# Tuning an antibody against a MuDR transposase domain

The target is Transposase MuDR N-terminal domain-containing protein.

Target sequence: MSSKLIFDFYYGEGNVRCGQNGVDLSEFKCMARGIARAAERSFEAVCNWLIRGFRIDPQTHGLTINAMVSREPIGYFWELMPIDCTDIWRRYVEMACERCWPLAILVHVYEKGNT

Starting antibody Fv, with VH and VL each numbered sequentially: VH: QVQLQHSGGGLEQPGGSLRISCAASGFTFSSYLASWVRQAPGKGLQWVSTISTTDGTSHYADSVRGRFTVSRDTSKNMVYLQMNSLRVEDTALYYCVKIYSQEFFWGQGTLVTVSS VL: DIQMTQSPATLSVSPGETVTLSCRASQSVGNILAWYRHKAGQAPMILVSGASDLHSGAPARFSGSGYGTEFTLTITSLQSEDFAVYYCLQFLYGRWTFGQGTKVEVK

Computed backbone of the complex, before any changes:
Amino acid sequence: MSSKLIFDFYYGEGNVRCGQNGVDLSEFKCMARGIARAAERSFEAVCNWLIRGFRIDPQTHGLTINAMVSREPIGYFWELMPIDCTDIWRRYVEMACERCWPLAILVHVYEKGNT
Amino acid sequence: QVQLQHSGGGLEQPGGSLRISCAASGFTFSSYLASWVRQAPGKGLQWVSTISTTDGTSHYADSVRGRFTVSRDTSKNMVYLQMNSLRVEDTALYYCVKIYSQEFFWGQGTLVTVSS
Amino acid sequence: DIQMTQSPATLSVSPGETVTLSCRASQSVGNILAWYRHKAGQAPMILVSGASDLHSGAPARFSGSGYGTEFTLTITSLQSEDFAVYYCLQFLYGRWTFGQGTKVEVK
């Protein structure tokens, strides 16, 4: 069994659109990347991995991630769910695997100290 | 290596019933998505039904809704398709597909023939 | 429901050639599209998911592209095992819709 899951990370400039089937991320740039043993990783580890991949200076910038999820196990309508801790990250990965969801994550980079 | 084993199938008359099932060896996930997909003679693949083994939520293709019921037995890691009110057009090779993550595990299929 | 239309229906080619198969969805499926290869008597084999993400068991000669409604699968340097039927499918919402298939056969 392969332990690497391929995620589509959406980033950059764009608007989250709401269409017939909920969230539409087509305005964003997309980067496909594998995360080995994704369900075993802590949220901090995932964030650090993204910080390195997006070349973010953690002294001046942070990031947030939102995953594309559906309220129904066999989803018709997609929403964004914030991922902000290890328990939520691991539940998301497991749920998406069980339900054959796209592994789509919106990455938002922000300046620290703003507001 | 994951191996899916089908059972059931065979010959039935229009209006009759059959139950087919799907088990796996080497498949270690207890919660997953399972689909039935069929191929009629000379035709392409056609989706039949899907069930989440986590909570039993299921969906059906229009052509089988009301006649077929997909179910699971989580203690035995089994998925079933109960086929009632069979029609000649239900004749096909039926595949079970177990899905976890981006991994799809197909069986070899079991033949269902409906003829008078 | 979403309709998937593949073209061409049949493609007659020789080993070593590069081929491109097309798939069109009746409404946007984003990137939630997969390509399968199916040979008679064998389980279907996933090649590409996420429209362009090569599956870990799939040969490197396969590549996919597209977003929304228009998708392609390219096979470079076609091998003998590649003579088979190829399907695109969307699996948005857990409700699979298959294209009708493209048969790739030896010339």

Every structure and binding effect here is a computed, presumably reasonable guess, and none has been measured.

## The VH loops and CDR-L1

The first trial combines VH L33R in CDR-H1 with VH F104I in CDR-H3. The starting design has no reliable pose, so neither old residue has a known partner. Engineered into this parent, the swaps are predicted to loosen binding. The pose remains uncertain, leaving no contacts to explain why, and both are dropped.

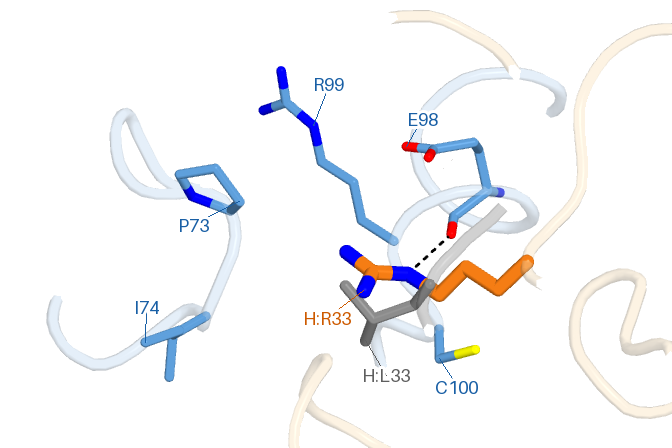
VH L33R, with the old side chain gray, the new one orange, and target residues including I74, E98 and R99 blue. Here and below, any dashes link polar atoms that lie close in one sampled model; the description keeps to bonds found in a majority of the models.

Next is VL G30Y, at a CDR-L1 glycine that also has no known partner. Under this swap, predicted affinity goes up. A pose emerges with the tyrosine against target M68 and P102, and its ring probably anchors the loop on nonpolar surface that glycine cannot cover. This design becomes the parent.

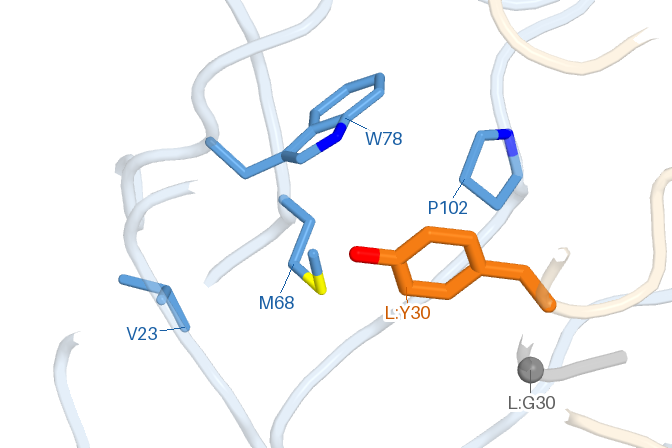
VL G30Y near target M68, W78 and P102, with the old binder overlaid on the new pose.

VH Y100F and VL Y30V replace tyrosines that rest on target C97 and E98 and on target M68 and P102, respectively. The predicted direction for binding is steeply downward. The pose becomes unreliable. Valine may be too short for the patch, but the missing VH hydroxyl could also matter. The parent stays.

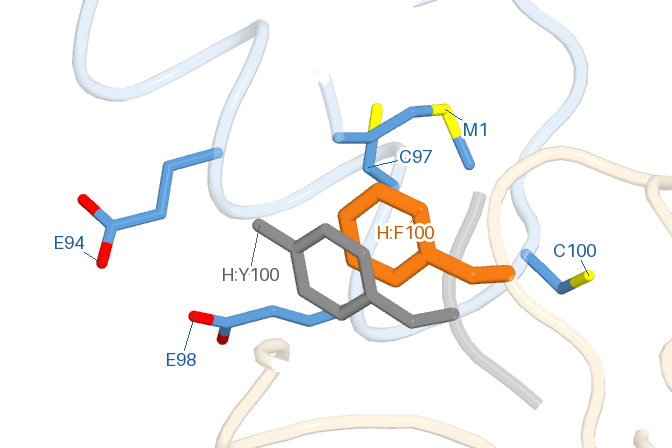
VH Y100F near target E94, C97 and E98.

## CDR-L3 and its neighboring loops

VL F91M replaces a CDR-L3 ring lying against target C100. Built into the parent, it is predicted to weaken binding. Again no dependable pose forms, suggesting that a flexible methionine cannot give the support of a rigid ring. The phenylalanine is kept.

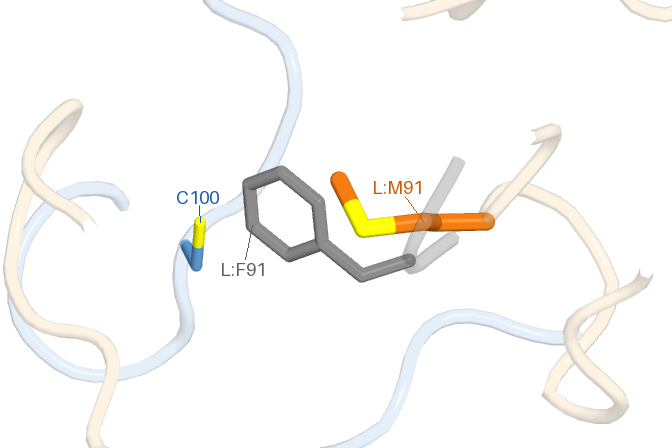
VL F91M beside target C100.

The next trial pairs VH S101N with VL I32F. The serine touches target C97 and shares a backbone hydrogen bond with it, while the isoleucine meets target P102. With these swaps, modelled affinity rises. The asparagine keeps the serine's contacts, and the phenylalanine spreads across target C100, W101 and P102. The pose shifts: VH S52 moves from target I74 to P73, VL Y30 reaches target D8, and VL Y67 trades a hydrogen bond to target Y10 for contact with I6. Broader aromatic packing is a plausible reason, though neither swap is tested alone. Both carry forward.

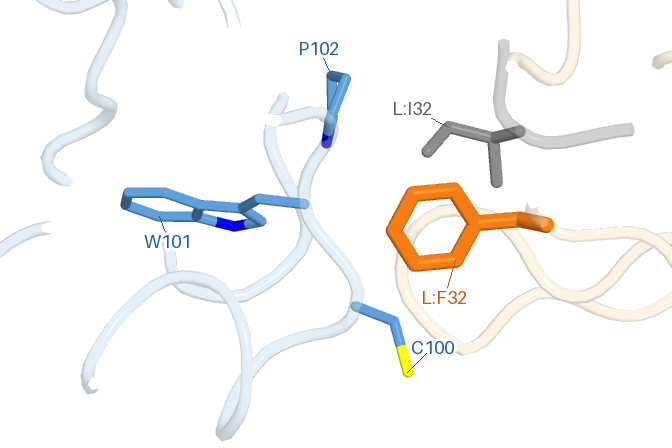
VL I32F with target C100, W101 and P102.

VH Y100G removes the side chain covering target C97 and E98. For binding, the prediction points down. Glycine only grazes C97, and neighboring VH N101 loses its hydrogen bond and packing there. Having no side chain may leave CDR-H3 too loose against this helix, and the swap is discarded.

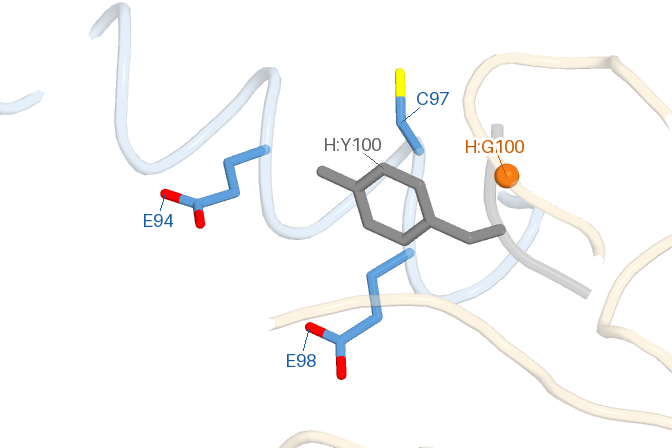
VH Y100G near target E94, C97 and E98.

VH F29Y adds a hydroxyl to a CDR-H1 residue with no consistent target contact. Introduced into the parent, it is predicted to tighten binding. The tyrosine makes no lasting contact either, but VH S31 regains a contact with target E98 that it lost when the pose shifted. The effect is presumably indirect, through the shape of the loop. The swap joins the parent.

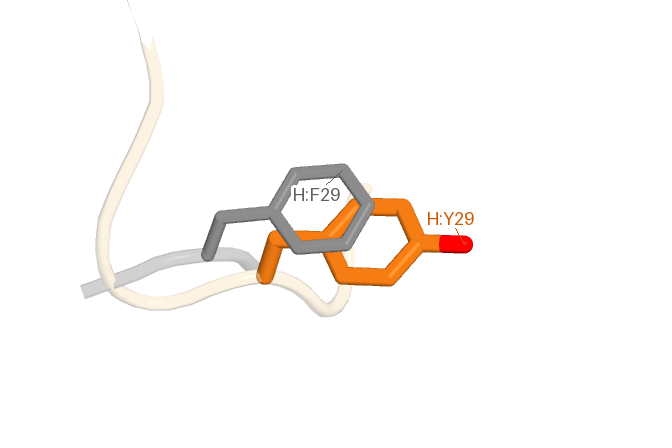
VH F29Y, with no target residue near enough to draw.

VL Y93G removes a ring that touches target I74, W78, W101 and P102, at a position whose backbone hydrogen-bonds to target C100. Under this swap, predicted affinity climbs sharply. Glycine keeps that bond and adds a backbone bond to target G75. CDR-H2 engages too: VH T50 meets target I74, VH S52 hydrogen-bonds to target E98, and VH D55 forms a salt bridge with target R99. Peripheral VL contacts with target S2, I6 and D8 fall away. Despite all it touched, the tyrosine may have kept the antibody from seating well. This is the new parent.

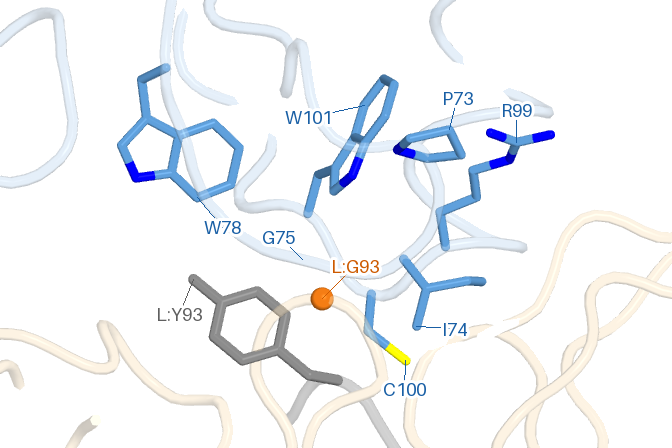
VL Y93G among target I74, G75, W78, C100 and W101.

VL F32W and VL R95K come together. The phenylalanine covers target C100, W101 and P102, while the arginine forms a salt bridge with target E72 and lies along I74, G75 and Y76. Binding is predicted to head downward. Tryptophan gains a hydrogen bond to the target W101 backbone but leaves P102, which VL L92 now touches. Lysine loses target E72 and I74, and the VH S52 bond to target E98 goes. Keeping the positive charge seems not to secure the salt bridge, although either swap could cause the decline. Neither is kept.

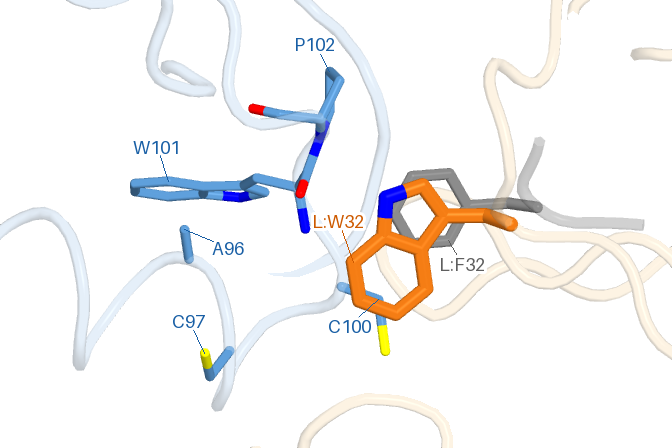
VL F32W near target C100, W101 and P102.

VL L92A shortens a leucine nestled against target Y76 and W78. In the parent, this is predicted to loosen binding greatly. Alanine just brushes Y76, the pose moves, and VH S52, T54 and D55 lose their polar links to target E98 and R99. The leucine likely braces the whole Fv, so it stays.

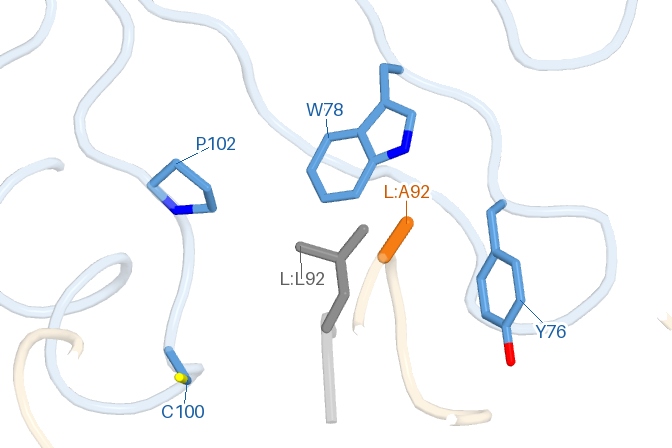
VL L92A near target Y76 and W78.

Another trial combines VL Y30I, at the contact with target M68 and P102, and VL L92M, at the contact with target Y76 and W78. Under this pair, computed affinity falls a long way. Isoleucine holds P102 but misses M68, while methionine keeps the leucine's partners and adds P102. VH S52 loses its bond to target E98. As with valine, a smaller residue at VL 30 may lack reach, but the methionine could share the blame. The parent is unchanged.

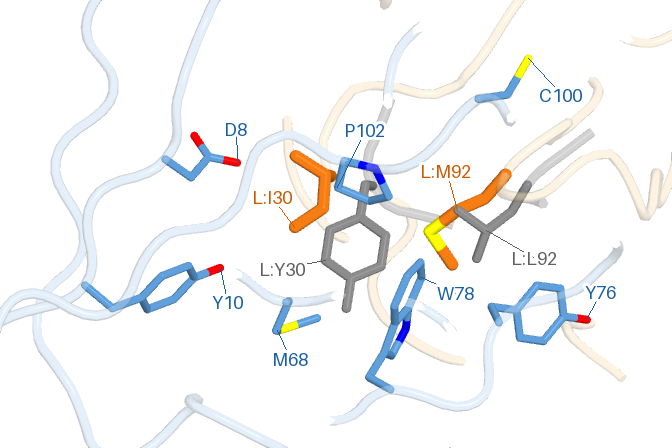
VL L92M and VL Y30I near target M68, Y76, W78 and P102.

## The VH side and the middle of CDR-L3

VH S52Y and VL G93L alter a serine hydrogen-bonded to target E98 and a glycine whose backbone bonds to target G75 and C100. The predicted trend in binding is about flat. The tyrosine bonds to target E72 and leans on R99. The leucine keeps only the C100 bond but packs against target S70, G75, Y76 and W78. VH gains hydrogen bonds to target E94 and E98 while losing packing on P73 and I74. These trades may cancel, so glycine is apparently not the only workable residue at VL 93. The parent stands.

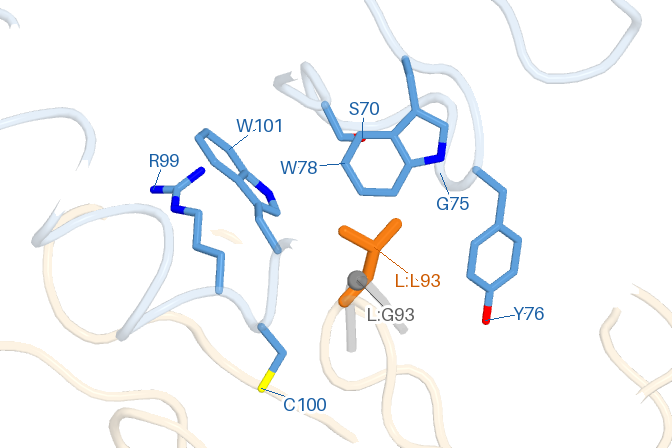
VL G93L among target S70, G75, Y76, W78 and C100.

VH L33F enlarges a leucine sitting on target E98 and R99. Placed in the parent, it is predicted to leave binding much the same. The ring keeps R99 and exchanges E98 for target I74, plausibly an even trade of nonpolar packing. Leucine is retained.

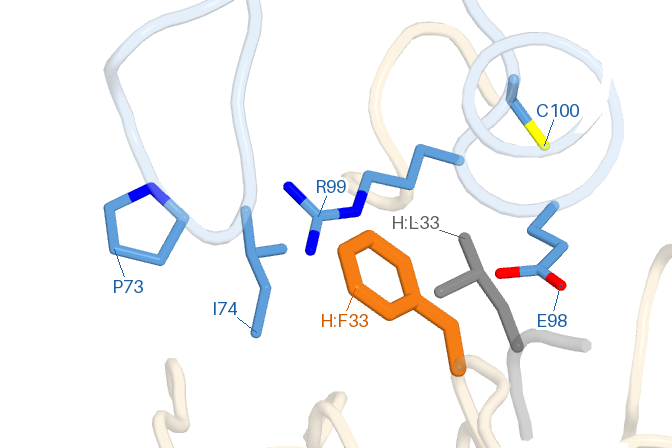
VH L33F near target I74, E98 and R99.

VH Y100K puts a positive charge in place of the ring on target C97 and E98. Under this swap, predicted affinity holds roughly steady. Lysine hardly reaches E98 and forms no salt bridge, while VL R95 gains a hydrogen bond to the target I74 backbone. VH N101 lets go of target C97, just as it did with glycine, so that loss alone cannot explain the glycine result. A long side chain may be enough here. The swap is not adopted.

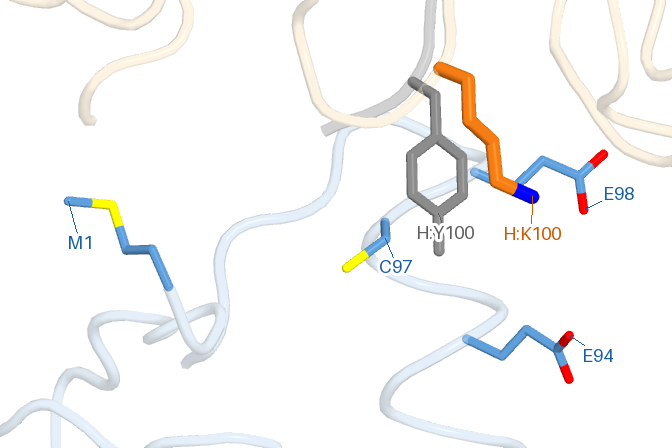
VH Y100K near target E94, C97 and E98.

## VL R95 and the E72 loop

VH L33P replaces the leucine on target E98 and R99, while VL R95S replaces the arginine spanning target E72 and I74 through Y76. The forecast for binding is sharply downward. Proline keeps only E98, and serine skims I74 and G75 with no salt bridge. VH Y100 picks up target E94, but VH S31 and S52 lose target E98, and VL Q27 loses its bond to target N21. The missing arginine is a likely cause, though proline may also distort CDR-H1. Both are dropped.

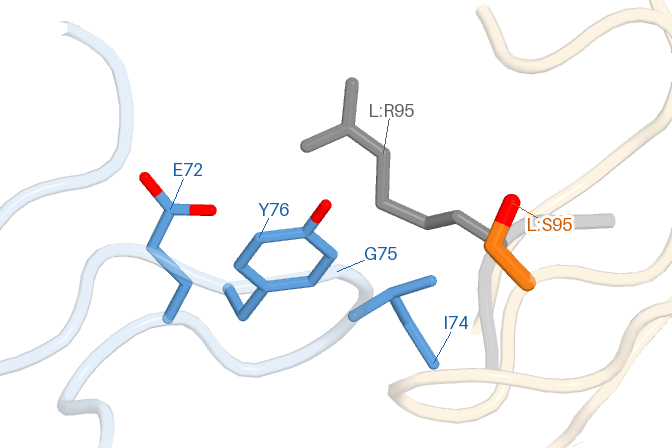
VL R95S near target E72, I74, G75 and Y76.

VL R95P changes only that arginine, with its salt bridge and its packing along the target loop. Engineered into the parent, it is predicted to weaken binding severely. No reliable pose remains. Proline lacks the charge and reach of arginine and may also bend CDR-L3, so the parent stays.

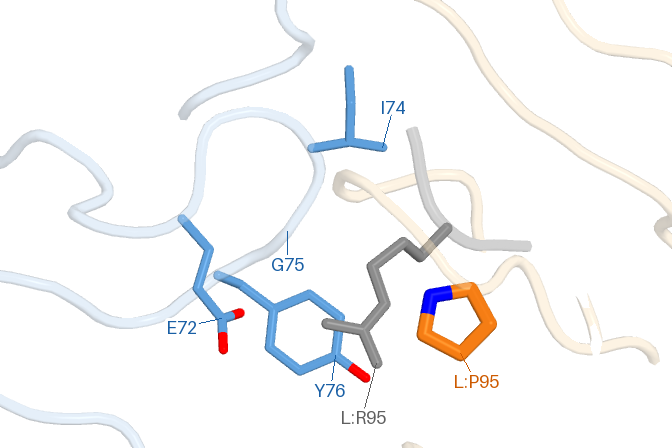
VL R95P near target E72, I74, G75 and Y76, with the variant overlaid on the parent's pose.

VH S58L, at a serine that only grazes target I74, is paired with VL R95G at the same arginine. Under these swaps, modelled affinity drops steeply. Leucine stays as marginal as the serine, VH T57 gains contact with target I74, and glycine keeps just a faint touch on target Y76. Losing the arginine is the likelier cause, since every trial that replaces it fares worse. Neither swap is kept.

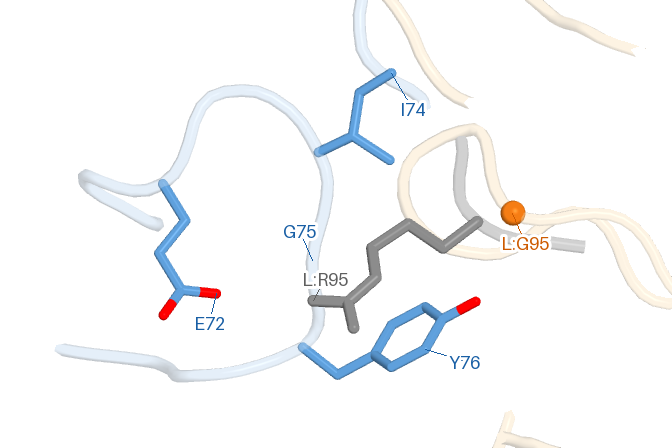
VL R95G near target E72, I74, G75 and Y76.

## The whole interface

The best design carries VH F29Y and S101N with VL G30Y, I32F and Y93G. It has a confidently modelled interface and is predicted to bind far better than the start.

Final sequence: VH: QVQLQHSGGGLEQPGGSLRISCAASGFTYSSYLASWVRQAPGKGLQWVSTISTTDGTSHYADSVRGRFTVSRDTSKNMVYLQMNSLRVEDTALYYCVKIYNQEFFWGQGTLVTVSS VL: DIQMTQSPATLSVSPGETVTLSCRASQSVYNFLAWYRHKAGQAPMILVSGASDLHSGAPARFSGSGYGTEFTLTITSLQSEDFAVYYCLQFLGGRWTFGQGTKVEVK

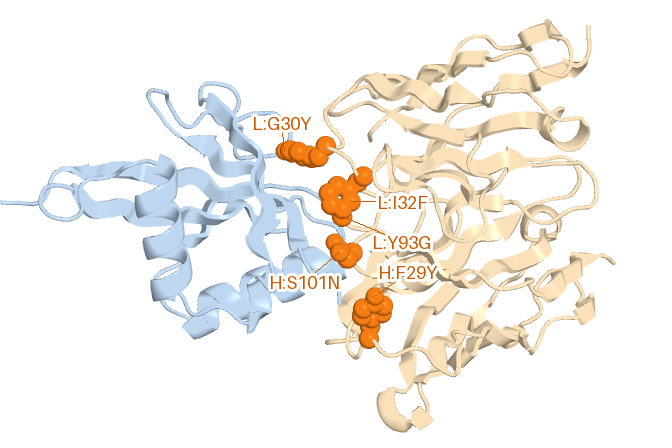
The final complex, with the target pale blue, the binder pale orange and side chains that differ from the start as orange spheres.

The predictions favor nonpolar VL side chains of the right size: tyrosine at 30 over target M68 and P102, phenylalanine at 32 across target C100 to P102, phenylalanine at 91 on target C100, and leucine at 92 against target Y76 and W78. They favor glycine over tyrosine at VL 93, where the backbone bonds to target G75 and C100, and arginine at VL 95 to pair with target E72 and lie along its loop.

On VH, the favored design offers small hydrogen-bonding side chains at 52 and 54 to target E98 and an aspartate at 55 to target R99, with tyrosine at 29 apparently helping indirectly. There is some freedom at VH 33, which accepts leucine or phenylalanine, and at VH 100, which accepts tyrosine or lysine. The predictions argue against glycine at VH 100, methionine at VL 91, shrinking VL 30 or 92, and giving up VL R95.